Engineer: The target is methylated-DNA--[protein]-cysteine S-methyltransferase, a DNA repair enzyme from Marinobacter. The site is a helical stretch near its C-terminus, together with neighboring loops, and the binder is a 71-residue minibinder.

Target sequence: MSSSQVAEHITWQSAQCYLGQVLVACSDTGVCALLTGQTLPPLMERLRSRFPRAQLCQAESACPSWLGKVKAHLTDGRSAEPLALDLRGTKFQQQVWQALQSIPSGEVISYAELARRAGCPKAVRAAASACGANPVAVLVPCHRVLRSNGDLGGYNGGVAIKKALLAHEQTLSAR

Starting binder: SLEFLSNLTNSEKFKLLLGFADYSFEYMARMREERRRLREAGGRSEGLEREMRRKREAYEKVRMRVIRAVQ

Here is the predicted structure of the unmutated complex.
Amino acid sequence: MSSSQVAEHITWQSAQCYLGQVLVACSDTGVCALLTGQTLPPLMERLRSRFPRAQLCQAESACPSWLGKVKAHLTDGRSAEPLALDLRGTKFQQQVWQALQSIPSGEVISYAELARRAGCPKAVRAAASACGANPVAVLVPCHRVLRSNGDLGGYNGGVAIKKALLAHEQTLSAR
Amino acid sequence: SLEFLSNLTNSEKFKLLLGFADYSFEYMARMREERRRLREAGGRSEGLEREMRRKREAYEKVRMRVIRAVQ
Repeated sequence: MSSSQVAEHITWQSAQCYLGQVLVACSDTGVCALLTGQTLPPLMERLRSRFPRAQLCQAESACPSWLGKVKAHLTDGRSAEPLALDLRGTKFQQQVWQALQSIPSGEVISYAELARRAGCPKAVRAAASACGANPVAVLVPCHRVLRSNGDLGGYNGGVAIKKALLAHEQTLSAR
Repeated sequence: SLEFLSNLTNSEKFKLLLGFADYSFEYMARMREERRRLREAGGRSEGLEREMRRKREAYEKVRMRVIRAVQ
């Protein structure tokens, strides 16, 4: 791309939670990144790497509404209103990420079933790769997908975060 | 009540949830096996049904303790 293009503005903010540090970023369209890790600097590097030509601006509020909704979701499963998502990827990635959003909290499926729901039942390894490319962790619930033998497989941020998310979803009171 | 668990740090909550995850996966595996055994018994076995009910009650007690500790 030419260097003469006007830079997109992406607003970010971070908070602590039981998973460690959570970083959320929004475009004008919606949440375009959600990252988890132990400390902020590696998360900022991942955000810059994903949006190399955007101006990354920290929100003036310590808890803008979209961060508050993510924190409430992580803490007790509450979501007062749906968050708009801005999922940027290939057509195949978007099909997989849309299929992920059909998995209810407290449930899990296999990568083979995910590929089937995404309309590409033979593309199991590619579906798993699309899970790893998920830019909006938690809200696009790639943590809810396991290997067919029950193994957790991989997860951005580590398998321990995937385990904790799954366990916490079992504790939520939504039946 | 184990009310003292309600004052956990984020790190302690994380560790508790990891332990609960292992327990929950084991419970789910056992319930799948118990359902299979019940199907083999024609869907009627007082012993299997009582065992399954007892295990479900124990799991729910653990789950409730975890809920109180992380919220």

Analyst: The structures and the changes in binding are all computed, and none is measured. In the starting model, the binder's first helix lies across the site, from target C17 and Y18, past A164 and A167, to L152. Its second helix meets target Q170 and T171. Each variant is built on and compared with the incumbent, meaning the best design so far.

Engineer: Is L18V in the binder tolerated without loss of affinity?

Analyst: Yes, and predicted affinity even improves. On the first helix, L18 rests against target A160 and A164, while valine keeps only A160. Elsewhere, binder D22 settles against target K163, binder F20 loses target Q170, and binder V66 loses target T171. A shorter hydrophobic side chain may sit more easily against this alanine surface, though the contacts alone do not explain the gain. This variant becomes the incumbent.

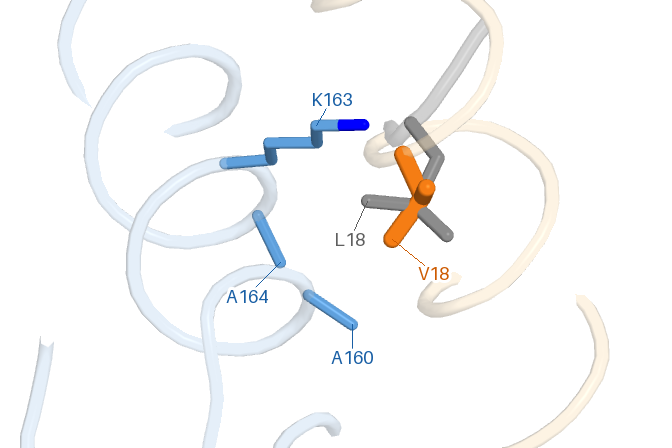
Binder L18V near target A160, K163 and A164, with the old side chain in gray, the new one in orange and target residues in blue. Dashes in these pictures mark polar contacts in a single prediction; only those that persist from model to model count as bonds in the text.

Engineer: Is binding to the target diminished in the I67A variant?

Analyst: No, it is predicted to be greatly enhanced. Position 67 is on the binder's second helix, and both isoleucine and alanine touch target T171. With alanine, neighboring V66 regains its contact with that threonine, while binder D22 loses its close packing with target K163. The likely reading is that isoleucine is too bulky here and a methyl group lets the helix seat better. I67A joins L18V in the incumbent.

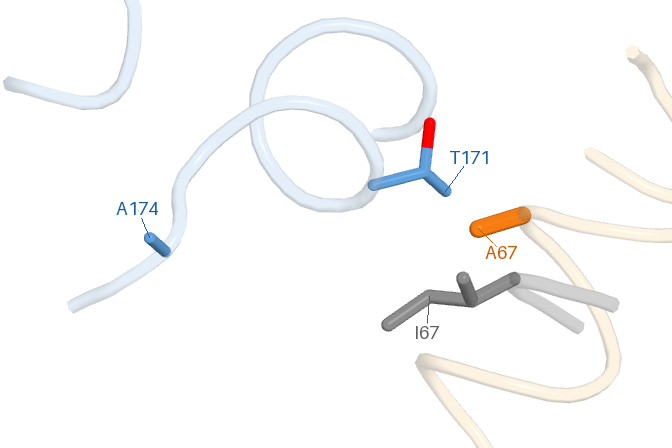
Binder I67A with target T171 and A174.

Engineer: Would S24V be a step backward for this binder?

Analyst: Yes, modelled binding worsens sharply. S24, on the first helix, has no stable contact with the target, and the valine variant cannot be placed on the site with confidence. There is no lost serine contact to account for that. Added bulk may be awkward among this incumbent's surrounding side chains, but that is a guess. The incumbent stands.

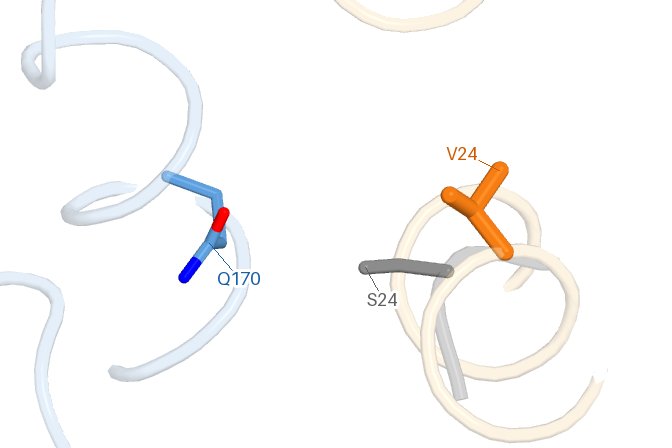
Binder S24V near target Q170, with the variant laid onto the incumbent's pose.

Engineer: Gain, loss or no change from V70N?

Analyst: A large predicted loss. V70, near the end of the second helix, only grazes target H168 and T171, yet with asparagine the model finds no reliable bound arrangement. Asparagine is polar and a poor helix former, so it may disturb either a small nonpolar contact or the helix itself. A light contact evidently does not make a position free to change. V70 stays.

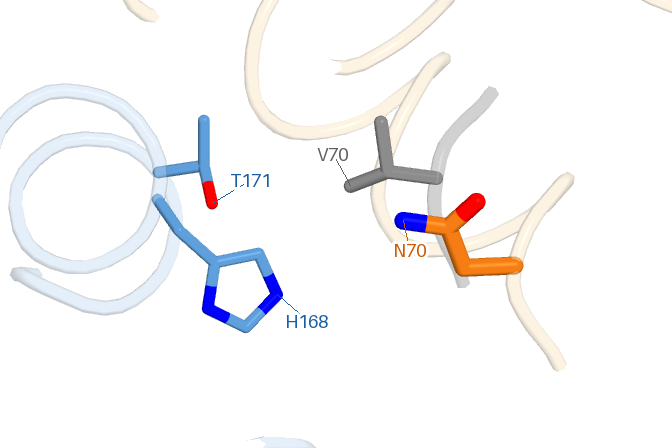
Binder V70N superposed on the incumbent's pose, beside target H168 and T171.

Engineer: Is F25L tolerated without loss of affinity?

Analyst: Yes, with predicted affinity about unchanged. On the first helix, phenylalanine and leucine both lean on L152 in a target loop, which suggests that this hydrophobic contact does not need an aromatic ring. Target Q170 also picks up packing from binder F20 and a hydrogen bond from binder Y59, without a net benefit. The incumbent is not replaced.

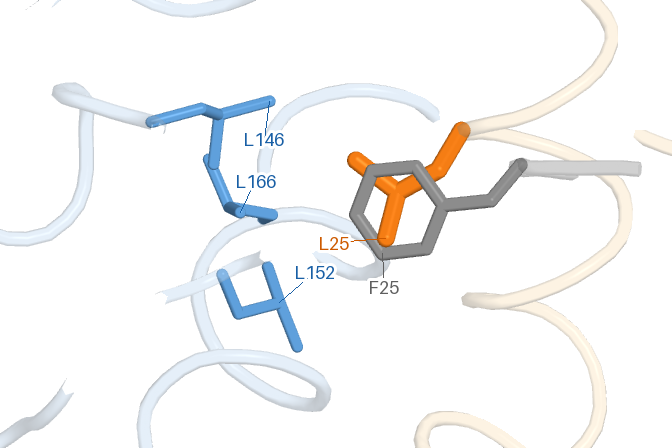
Binder F25L with target L146, L152 and L166.

Engineer: Is binding diminished in the variant combining F14V, F25Y and R63V?

Analyst: Yes, it is severely diminished in the prediction, and no dependable pose emerges. In the incumbent, F14 on the first helix nestles into a hydrophobic patch made of target Y18, L19, A160, I161 and A164. Binder F25 touches target L152. R63, on the second helix, lies against target Q170 and hydrogen bonds to its backbone. Valine would probably underfill the patch, tyrosine brings a hydroxyl toward a nonpolar partner, and a valine side chain cannot make arginine's hydrogen bond. The blame cannot be assigned to any one mutation, and none is kept.

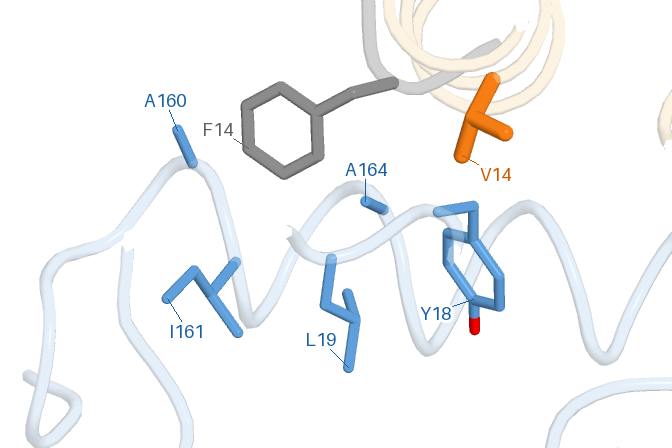
Binder F14V, with the variant laid onto the incumbent's pose, among target Y18, L19, A160, I161 and A164.

Engineer: Would S6K set the binder back?

Analyst: No, the prediction is more like standing still. Position 6 lies in a binder loop, where neither serine nor lysine makes lasting contact with the target. The added positive charge appears to have no partner there. The incumbent remains as it is.

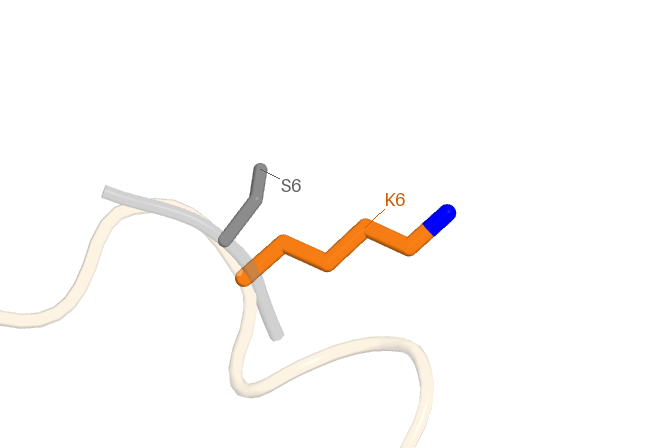
Binder S6K, with no target residue close enough to be drawn.

Engineer: Gain, loss or no change from A21G, V66F and V70S together?

Analyst: A heavy loss in computed binding. In the incumbent, A21 on the first helix touches target K163. On the second helix, V66 meets target T171, and V70 brushes target H168 and T171. The variant's placement is too uncertain to describe new contacts. Glycine may loosen the helix, phenylalanine may crowd the threonine, and serine puts a polar group at position 70, as asparagine does. These possible costs cannot be separated, and all three mutations are dropped.

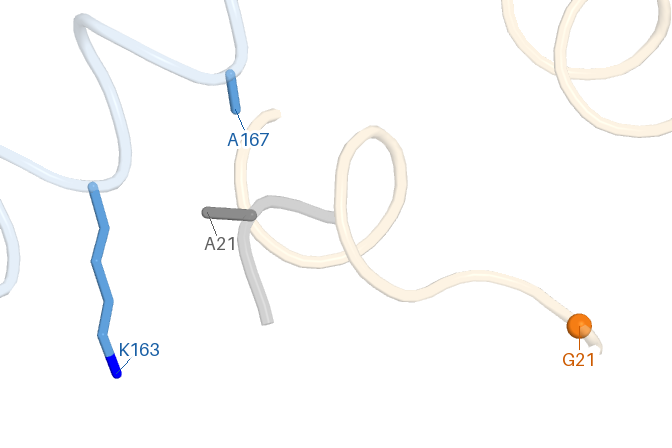
Binder A21G, with the variant superposed on the incumbent's pose, near target K163 and A167.

Engineer: Can the binder take E34L without losing affinity?

Analyst: Yes, expected affinity is essentially the same. Position 34 is farther along the first helix, and neither glutamate nor leucine engages the target steadily. A hydrophobic side chain presumably adds little when it has no target surface to cover. The mutation is not carried forward.

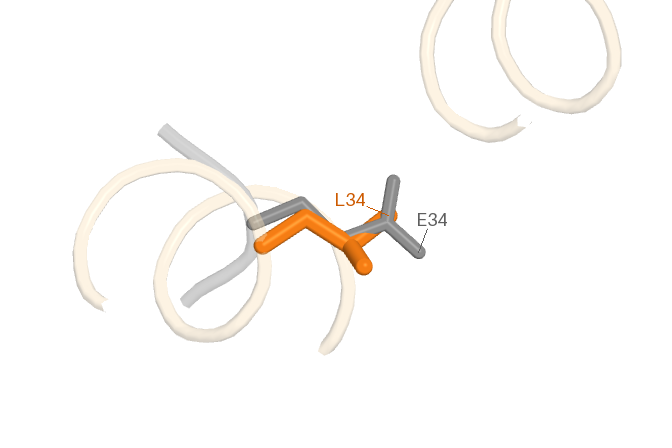
Binder E34L, with no target residue near enough to show.

Engineer: Is binding diminished in the L17M variant?

Analyst: Yes, predicted binding falls a long way. L17, on the first helix, spans Y18 in a target loop and A164, A167 and H168 on the target helix. Methionine keeps those helix contacts and reaches target T171, but lets go of Y18. This suggests that being hydrophobic is not enough here: branched leucine may fill the space between loop and helix in a way that the more flexible, unbranched methionine does not. L17 stays.

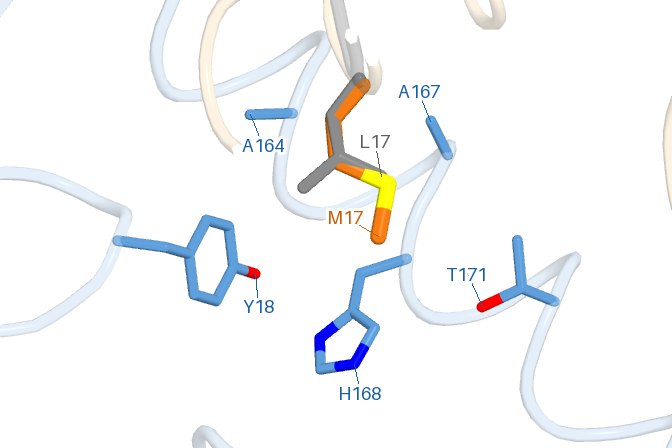
Binder L17M with target Y18, A164, A167, H168 and T171.

Engineer: Would N10Y be a step backward?

Analyst: Yes, a long one in the model. In the incumbent, N10 sits early in the first helix, lying against target C17 and Y18 and hydrogen bonding to their backbone. The tyrosine variant has no trustworthy pose. A small amide is well suited to pairing with a loop's backbone, and a large ring with a distant hydroxyl probably cannot reproduce that geometry. The incumbent keeps N10.

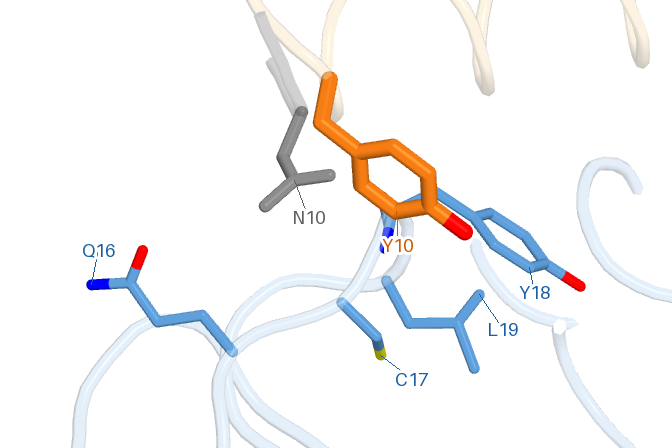
Binder N10Y laid onto the incumbent's pose, beside target Q16, C17, Y18 and L19.

Engineer: Gain, loss or no change from L17R?

Analyst: Loss, and a large one by prediction. Leucine's packing against target Y18, A164, A167 and H168 gives way to a complex that the model cannot settle with confidence. Arginine would put a long, charged side chain into a largely nonpolar space, probably at a cost in both fit and lost hydration. The incumbent is unchanged.

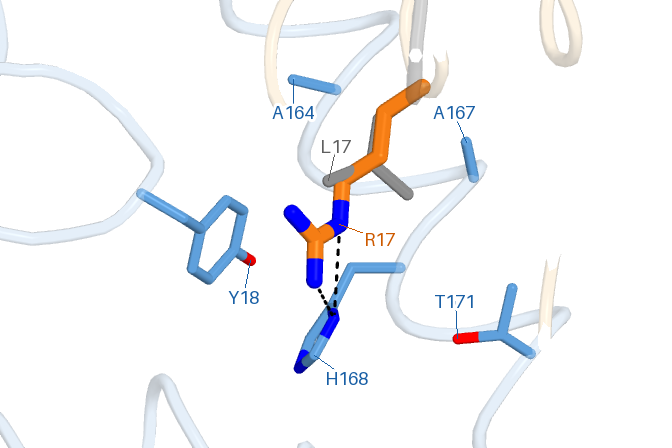
Binder L17R with target Y18, A164, A167, H168 and T171.

Engineer: Is F20Y tolerated without loss of affinity?

Analyst: No, much of the predicted affinity is lost. F20, on the first helix, lies against target A167 and T171, and the tyrosine variant yields no convincing bound structure. The only chemical difference is a hydroxyl, which may lack room or a hydrogen-bonding partner, although there are no new contacts to confirm either idea. F20 is retained.

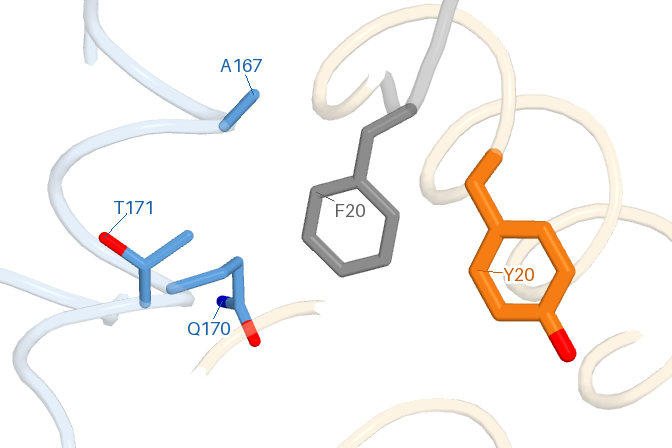
Binder F20Y superposed on the incumbent's pose, near target A167, Q170 and T171.

Engineer: Does the L17G variant show diminished binding?

Analyst: Yes, computed binding is far weaker, with no reliable placement on the target. Glycine removes the side chain that joins target Y18 to A164, A167 and H168, and it may also destabilize the binder helix. Taken with methionine and arginine, this points to a need for leucine's size and shape as well as its nonpolar character. The incumbent holds.

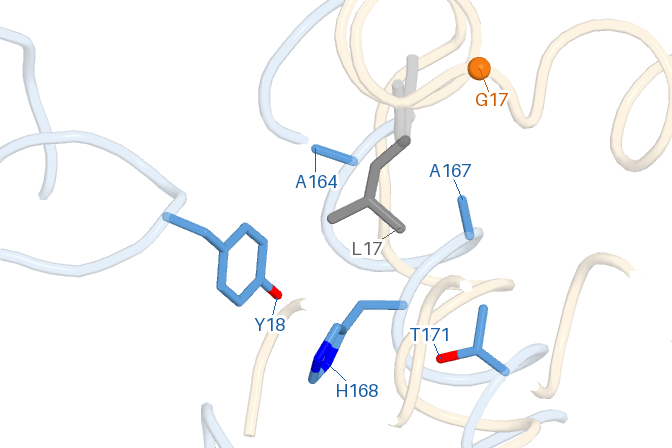
Binder L17G laid onto the incumbent's pose, among target Y18, A164, A167, H168 and T171.

Engineer: Would combining S6K, S24V and F25L be a step backward?

Analyst: No, it is a predicted step forward. Binder V24 now rests on target Q170, where serine has no stable contact. Binder L25 keeps the contact with target L152, and K6 still has no steady partner on the target. Elsewhere, binder M28 reaches target V108 and binder Y59 hydrogen bonds to target Q170, while binder F20 loses target T171.

Singly, S6K and F25L change little and S24V is strongly unfavorable, so the effects do not simply add. One plausible inference is that the smaller side chain at 25 lets the helix adjust to accommodate valine next door. No variant isolates that pair, however, so a role for K6 cannot be excluded. All three mutations enter the incumbent.

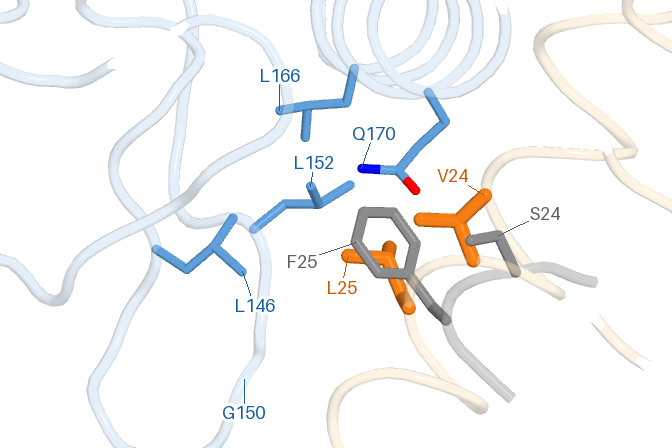
Binder F25L and S24V with target L146, G150, L152, L166 and Q170.

Engineer: Which design ranks best overall?

Analyst: The one carrying S6K, L18V, S24V, F25L and I67A. It is predicted to bind far better than the starting design, and its interface is modelled with confidence.

Final binder: SLEFLKNLTNSEKFKLLVGFADYVLEYMARMREERRRLREAGGRSEGLEREMRRKREAYEKVRMRVARAVQ

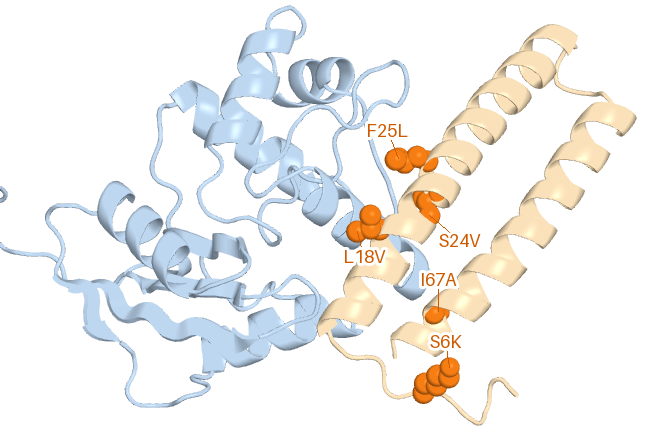
The whole final complex, with the target in pale blue, the binder in pale orange and the side chains that differ from the start as orange spheres.

Engineer: What does this target want from a binder?

Analyst: The predictions favor a closely fitted, mostly nonpolar helix face with a few well-placed polar groups. On the binder's first helix, they favor asparagine at 10 for the backbone of target C17, leucine at 17 between target Y18 and the target helix, and phenylalanine at 20 against target A167 and Q170. Binder F14 covers the hydrophobic patch around target L19 and I161, although no variant tests it alone. Binder A21 touches target K163, and binder D22 forms a salt bridge with that lysine.

Compact side chains are preferred at binder 18, where valine meets target A160, and at binder 67, where alanine meets target T171 alongside the binder's V66 and V70. Valine at 24 is favored only in the company of L25 and K6. On the second helix, the final model has Y59 hydrogen bonding to target Q170, and R63 to the backbone of target Q170, T171 and S173.

The predictions argue against methionine, arginine or glycine at binder 17, tyrosine at 10 or 20, and asparagine at 70. Single mutations away from the interface, at 6 or 34, offer little. Within the interface, a side chain is best judged together with its neighbors.